The target is an Arf-GAP domain-containing protein from Mesangiospermae.

Target sequence: MNEKANVSKELNAKHKKILEGLLKLPENKECADCKAKGPRWASVNLGIFICMQCSGIHRSLGVHISKVRSATLDTWLPEQVAFIQHMGNEKANNYWEAELPPNYDRVGIENFIRAKYVS

Starting nanobody, numbered sequentially along the chain: AVQLQASGGGFVQPGGSLRLSCAASGFTSSLYLMNWFRQAPGKEREFVSEIMIFVGVPYYADSVKGRFTISRDNSKNTVYLQMNSLRAEDTATYYCAKIEFLPDEPTEITYWGQGTQVTVSS

This is the structural model for those sequences.
């Protein structure tokens, strides 16, 4: 059975309210990777909010590295919502960008994203 | 039922090392976190370290960065805390914990293991 078929309309509405609230937090108002304003996509296993362009790059990394969902259009599993609520862009980047200097230029965003998450 | 078995505590002189272990049983999900917390007498329980099991990404409290290393062995469902350069202020009861995400509601739940005593004194 499709896992998404077990998410009721009522539960999905609760999830959408939670995700809307998370998107209003200052740390999540910019894409985790390119800093573009107003991200509406997410990597649900990395626990980050990302823009449409970066979401496309994340899809190319493979599902073992990044699983992409729309924060506004897709139905999420409850554990995915709880995980991104636990994580968020600030906590994630405290690890993934720990050694990044301030004002680092993110030219070549595809190469940047691959270097950031692929080891 | 989730069961967490912490071990490896003991008495050690300043500058010494200890390795804590936390073996986990009853787990079926890969989307969870393992944590170490500590509590000294008369103080609040404080965060020490966390590891995201599925990607192996670690986090540390500032007070232990560079001295402690959290790691995992997924084949044994075990996490470790290697504690080096121990100081008197590291004296505490250390607890391992699992943060699990429920499959039917967007809620996390924390399971606590038994504590193990670490005493650092000259």
């Amino acid at each position: 059975m499709n896992e998404k078929a077990n998410v009721s309309k009522e539960l999905n509405a609760k999830h959408k309210k939670i995700l809307e609230g998370l998107l209003k937090l200052p740390e999540n108002k910019e894409c985790a990777d390119c800093k573009a304003k107003g991200p509406r996509w997410a990597s649900v296993n990395l626990g980050i909010f990302i823009c449409m362009q970066c979401s496309g790059i994340h899809r190319s990394l493979g599902v073992h590295i990044s699983k992409v969902r729309s924060a506004t259009l897709d139905t999420w599993l409850p554990e995915q919502v709880a995980f991104i609520q636990h994580m968020g862009n600030e906590k994630a980047n405290n690890y993934w960008e720990a050694e990044l200097p301030p004002n680092y230029d993110r030219v070549g965003i595809e190469n940047f994203i691959r270097a950031k998450y692929v080891s | 039922a989730v069961q967490l078995q912490a071990s490896g505590g003991g008495f050690v002189q300043p500058g010494g090392s200890l390795r804590l272990s936390c073996a986990a049983s009853g787990f079926t999900s890969s989307l969870y976190l393992m944590n170490w917390f500590r509590q000294a007498p008369g103080k609040e329980r404080e965060f020490v370290s966390e590891i995201m099991i599925f990607v192996g990404v670690p986090y540390y409290a500032d007070s232990v960065k560079g001295r402690f290393t959290i790691s995992r062995d997924n084949s044994k469902n075990t996490v470790y805390l290697q504690m080096n350069s121990l100081r008197a202020e590291d004296t505490a009861t250390y607890y391992c914990a699992k943060i699990e995400f429920l499959p039917d509601e967007p809620t996390e739940i924390t399971y606590w293991g038994q504590g193990t005593q670490v005493t650092v004194s000259s």

All structures and effects here are computed, and none comes from experiment.

The first variant carries p.Leu102Tyr in the binder's CDR3, and its predicted engagement with the target fades sharply. Leu102 only grazes target Pro78 and Glu79, yet with tyrosine there the binder has no reliable placement. Such light contacts do not explain so large a loss, although a bulky ring may be hard to accommodate in this part of the loop. The starting design remains the running best.

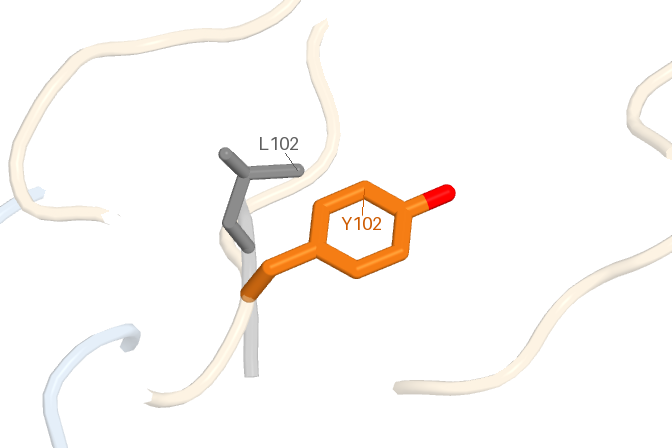
Close-up of p.Leu102Tyr, with the old side chain in gray and the new in orange; target residues, blue in these close-ups, are too distant to be drawn here. Here and below, any dashes link polar atoms that lie close in one sampled model; a bond that most other predictions lack is treated as absent in the text.

The next variant combines p.Glu105Asp + p.Glu108Asp in CDR3, and the model says the pair weakens the interface. Beforehand, binder Glu105 brushes target Pro78 and binder Glu108 hydrogen-bonds to target His86; afterward, the binding geometry is uncertain. Aspartate keeps the negative charge but is one methylene shorter, so it may fail to reach His86 from position 108. The effects of the two swaps cannot be separated, and neither is kept.

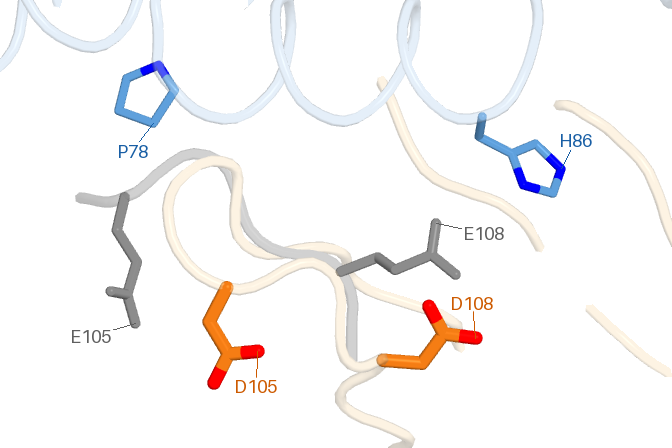
The swaps p.Glu105Asp + p.Glu108Asp, with target Pro78 and His86.

Also in CDR3, p.Pro106Val lowers predicted binding. Pro106 nestles against target Lys14, His15, Ile18 and Val81, bridging two helical segments, whereas the valine variant cannot be positioned with confidence. Valine is similarly small and nonpolar, but it lacks the ring that restricts proline's backbone. The loss suggests that shape and loop geometry matter here as well as hydrophobicity. Proline stays.

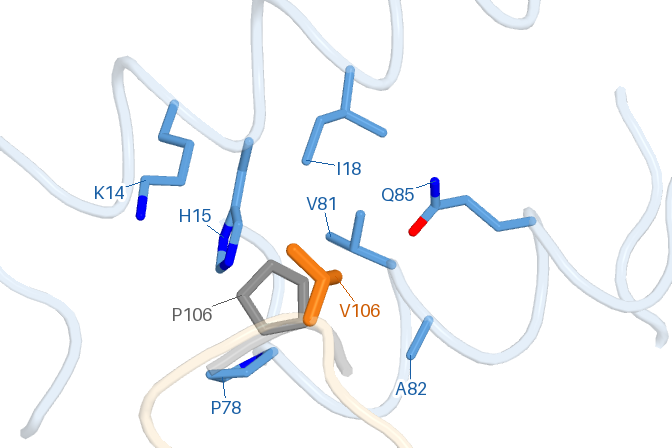
The swap p.Pro106Val among target Lys14, His15, Ile18, Pro78, Val81, Ala82 and Gln85.

With p.Leu33Ala in place in CDR1, the binder is predicted to outperform the running best by a wide margin. Leu33 rests against target His86, while alanine makes no lasting contact with the target. The gains appear elsewhere: binder Met52 and Ile99 now both pack against His86, and the backbone of binder Leu102 hydrogen-bonds to the backbone of target Glu79. A plausible reading is that leucine acts as a spacer, touching the target while keeping other residues from settling onto it. This variant becomes the running best.

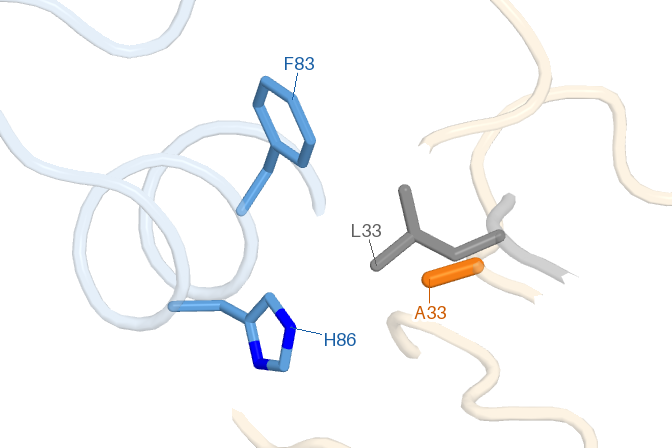
The swap p.Leu33Ala, with target Phe83 and His86.

On that background comes p.Pro103Ile + p.Glu105Thr in CDR3, and engagement with the target likely falls steeply. Binder Pro103 lightly touches target Pro78 and Glu79, and binder Glu105 just reaches Pro78. After the swaps, no dependable arrangement of the complex emerges. Little direct contact is at stake, so the cause may lie within the loop, which loses a proline and a charge and gains two beta-branched residues. Either swap could be responsible, and both are dropped.

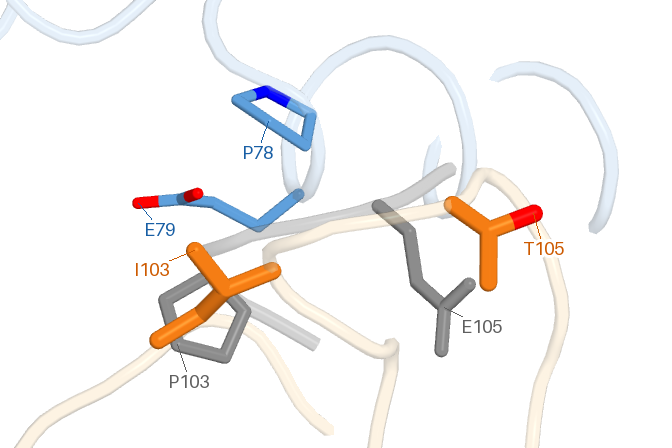
The swaps p.Pro103Ile + p.Glu105Thr beside target Pro78 and Glu79.

In CDR2, the model says p.Val57Phe greatly weakens the interface. Val57 lies against the target's aromatic pair, Tyr95 and Trp96, but the phenylalanine variant has no well-defined position on the target. Aromatic neighbors do not guarantee room for another ring, and the compact valine may simply fit this surface better. The running best is unchanged.

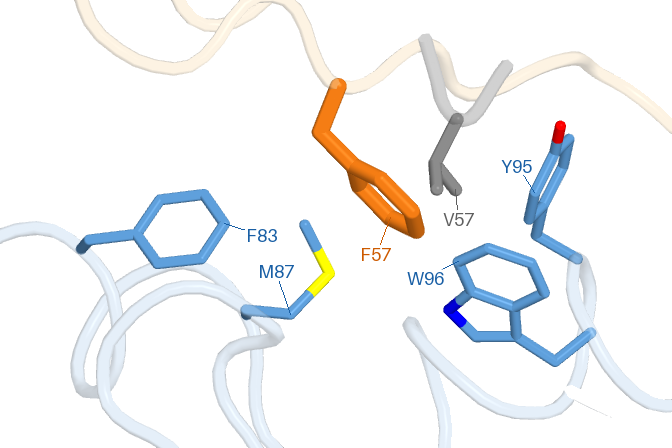
The swap p.Val57Phe, with target Phe83, Met87, Tyr95 and Trp96.

Back in CDR1, p.Leu31Asn raises predicted binding. Leu31 presses against target Glu79 and Phe83, whereas asparagine keeps only a glancing contact with Phe83. Reduced contact does not by itself explain a gain. One possibility is that a smaller, polar side chain is a better neighbor for the charged Glu79, whose access to water a leucine could restrict. Asn31 joins Ala33 in the running best.

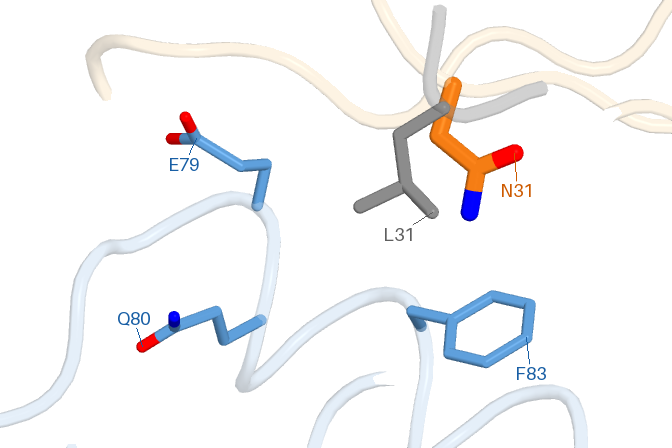
The swap p.Leu31Asn near target Glu79, Gln80 and Phe83.

With p.Tyr59Leu + p.Glu108Val in place, in CDR2 and CDR3 respectively, the binder is expected to underperform the running best. Binder Tyr59 at this stage contacts target Lys91 and Asn94, and leucine retains only Lys91. Binder Glu108 hydrogen-bonds to target His86, which the valine side chain cannot do; it merely skims target Ala82. The salt bridge from binder Glu50 to target Lys91 also disappears, as does the contact of binder Phe101 with target Glu79. The lost polar links probably contribute, though neither swap can be singled out. Both are set aside.

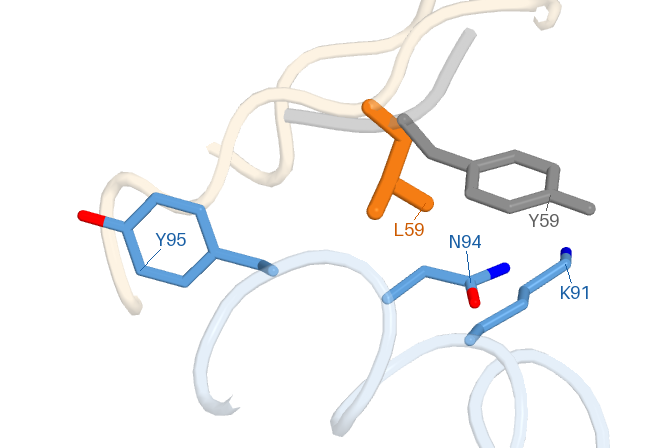
The swap p.Tyr59Leu, with target Lys91, Asn94 and Tyr95.

The p.Val57Tyr variant's engagement with the target likely fades. In the running best, this CDR2 valine touches target Met87 as well as Tyr95 and Trp96. Tyrosine keeps the two aromatic partners but loses Met87, suggesting that a long, flat side chain fits less snugly than a short, branched one. The penalty is milder than that of phenylalanine on the earlier background, so size alone is unlikely to be the whole explanation. Valine is retained.

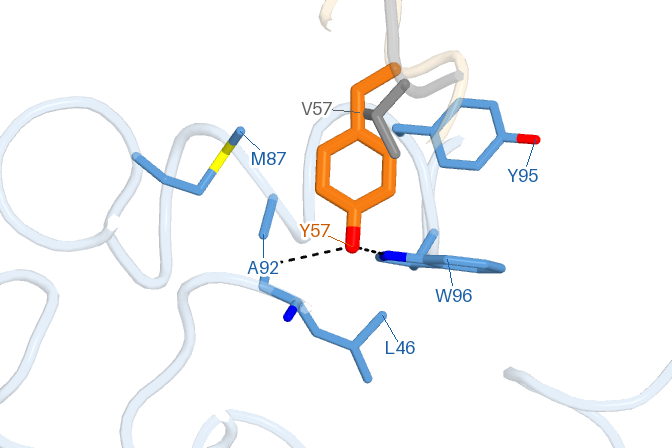
The swap p.Val57Tyr among target Leu46, Met87, Ala92, Tyr95 and Trp96.

At the same position, the model says p.Val57Pro weakens the interface severely. Proline also keeps target Tyr95 and Trp96 while giving up Met87, and binder Met52 loses its contact with target His86. Although close to valine in size, proline constrains the backbone and has no amide hydrogen, so it may distort CDR2 beyond its own position. Together, the swaps at 57 suggest a need for both a compact side chain and an undisturbed backbone. The running best keeps Val57.

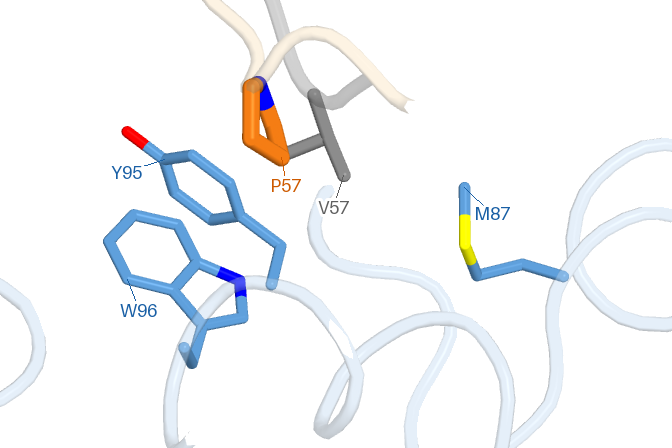
The swap p.Val57Pro, with target Met87, Tyr95 and Trp96.

Just along CDR2, p.Pro58Thr + p.Tyr59Phe raises computed binding. Binder Pro58 sits against target Tyr95, which threonine only brushes. At binder position 59, tyrosine's contacts with target Lys91 and Asn94 give way to phenylalanine's with Met87, Lys91 and Tyr95. Without its hydroxyl, the ring may sit more readily on this largely nonpolar patch, while replacing proline may let the backbone relax. This variant alone cannot show which change matters, and both are carried into the running best.

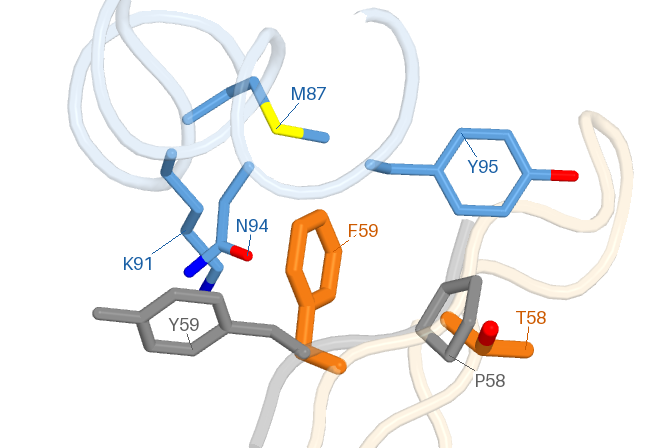
The swaps p.Pro58Thr + p.Tyr59Phe, with target Met87, Lys91, Asn94 and Tyr95.

With p.Pro106Tyr in place in CDR3, the binder is predicted to fall far short of the running best. Pro106 fits against target Lys14, His15, Ile18 and Val81, and by now its backbone also hydrogen-bonds to target Gln85. Tyrosine keeps Lys14, His15 and Ile18 and reaches target Leu11 and Pro78, but loses Val81 and the hydrogen bond. Further away, binder Glu50 no longer packs against target His86, and target Glu79 loses both its contact with binder Phe101 and its backbone bond to binder Leu102. The large ring appears to find new partners at the cost of unseating the loop. As with valine, the result points to a need for proline's particular shape, and the swap is discarded.

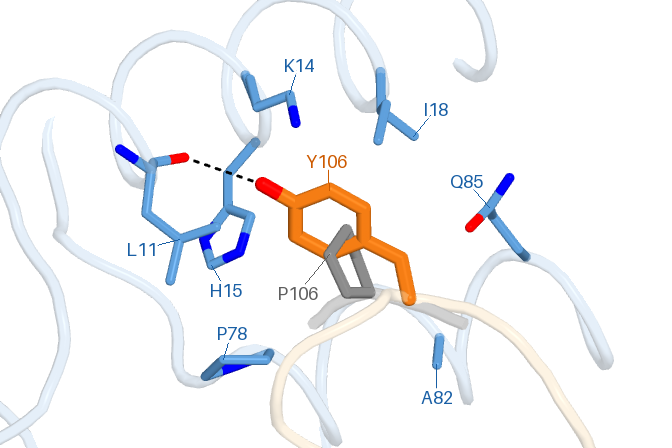
The swap p.Pro106Tyr among target Leu11, Lys14, His15, Ile18, Pro78, Ala82 and Gln85.

The p.Phe59Tyr variant restores the CDR2 hydroxyl, and its engagement with the target likely remains about steady. The ring trades target Met87 and Tyr95 for Asn94 while keeping Lys91, and binder Val57 picks up the contact with Met87. Either aromatic residue therefore seems to serve. Because Thr58 is present in both designs, the comparison suggests that the earlier gain owes more to p.Pro58Thr than to removal of the hydroxyl, although threonine's faint contact does not explain why. Phe59 stays in the running best.

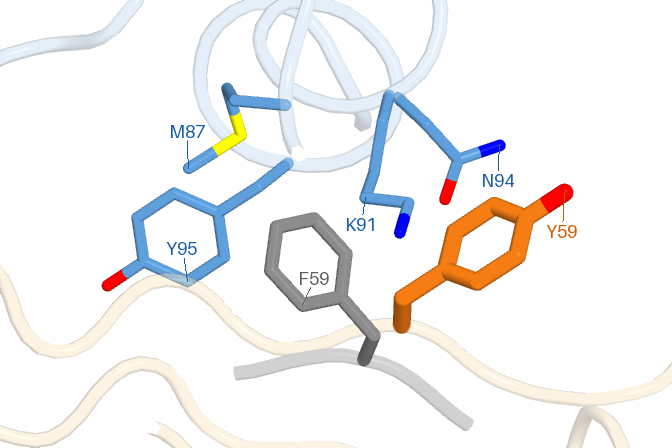
The swap p.Phe59Tyr beside target Met87, Lys91, Asn94 and Tyr95.

Returning to CDR3, the model says p.Leu102Phe greatly weakens the interface. Leu102 hydrogen-bonds to target Glu79 backbone to backbone, and with phenylalanine the binder's placement becomes uncertain. Phenylalanine has the same backbone groups, so the side chain presumably affects how the loop presents them. Tyrosine fares similarly here, which implicates aromatic bulk more than the hydroxyl. Leucine is kept.

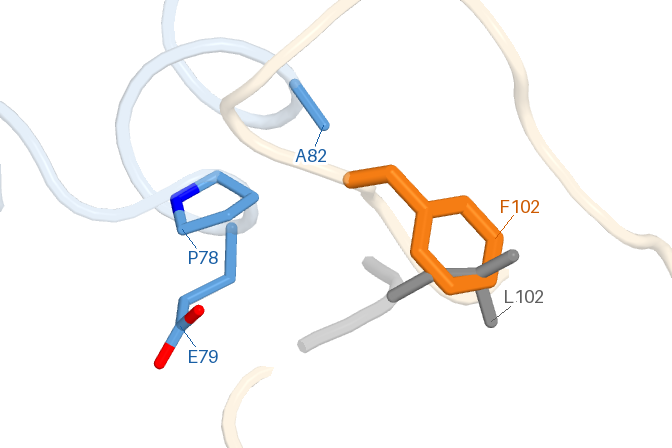
The p.Leu102Phe variant laid onto the earlier design's pose, with target Pro78, Glu79 and Ala82.

Across CDR1 and CDR2, p.Asn31Gly + p.Val55Ile keeps predicted binding roughly steady. Binder Asn31, which now rests against target Phe83, gives way to a glycine with no persistent target contact. Binder Val55 scarcely reaches target Asn45, whereas the longer isoleucine lies against target Leu46. A small loss may offset a small gain, or both swaps may be nearly neutral. Neither is carried forward.

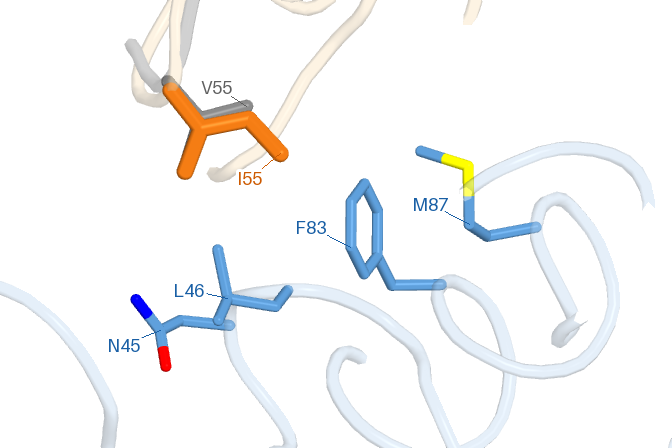
The swap p.Val55Ile, with target Asn45, Leu46, Phe83 and Met87.

The best design overall carries p.Leu33Ala + p.Leu31Asn + p.Pro58Thr + p.Tyr59Phe. It is predicted to bind far better than the starting nanobody, and its interface is modelled with confidence.

Its sequence is: AVQLQASGGGFVQPGGSLRLSCAASGFTSSNYAMNWFRQAPGKEREFVSEIMIFVGVTFYADSVKGRFTISRDNSKNTVYLQMNSLRAEDTATYYCAKIEFLPDEPTEITYWGQGTQVTVSS

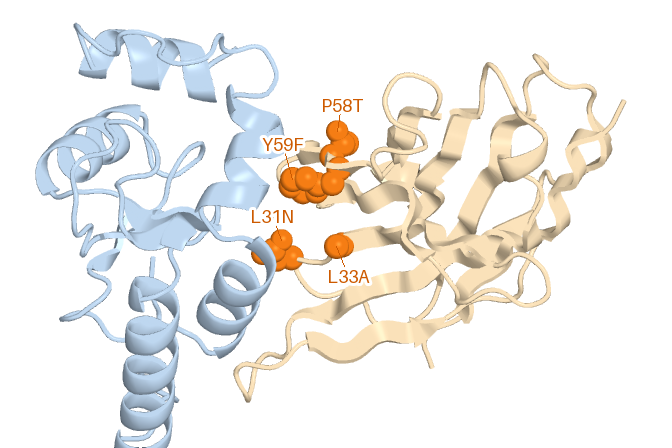
The whole final complex, with the target in pale blue, the binder in pale orange and the side chains that differ from the start as orange spheres.

The predictions favor a binder that covers the target's helical surface around Phe83, His86 and Met87 with nonpolar side chains and secures it with well-placed acidic ones. Binder Met52, Ile99 and Phe101 supply the central packing. Binder Glu50 and Glu108 hydrogen-bond to target His86, and Glu50 also forms a salt bridge with target Lys91. Near this center, less bulk is favored: alanine at binder position 33, and a small residue such as asparagine at 31.

On one flank, the predictions favor a compact valine at binder position 57 against target Tyr95 and Trp96, either phenylalanine or tyrosine at 59, and probably threonine over proline at 58. On the other, they favor binder Pro106 against target Lys14, His15, Ile18 and Val81, with binder Leu102 offering its backbone to target Glu79. They disfavor aromatic rings at binder positions 57, 102 and 106, as well as proline at 57 and valine at 106. Replacing binder Pro103, Glu105 or Glu108 also looks risky, although that evidence comes only from paired swaps.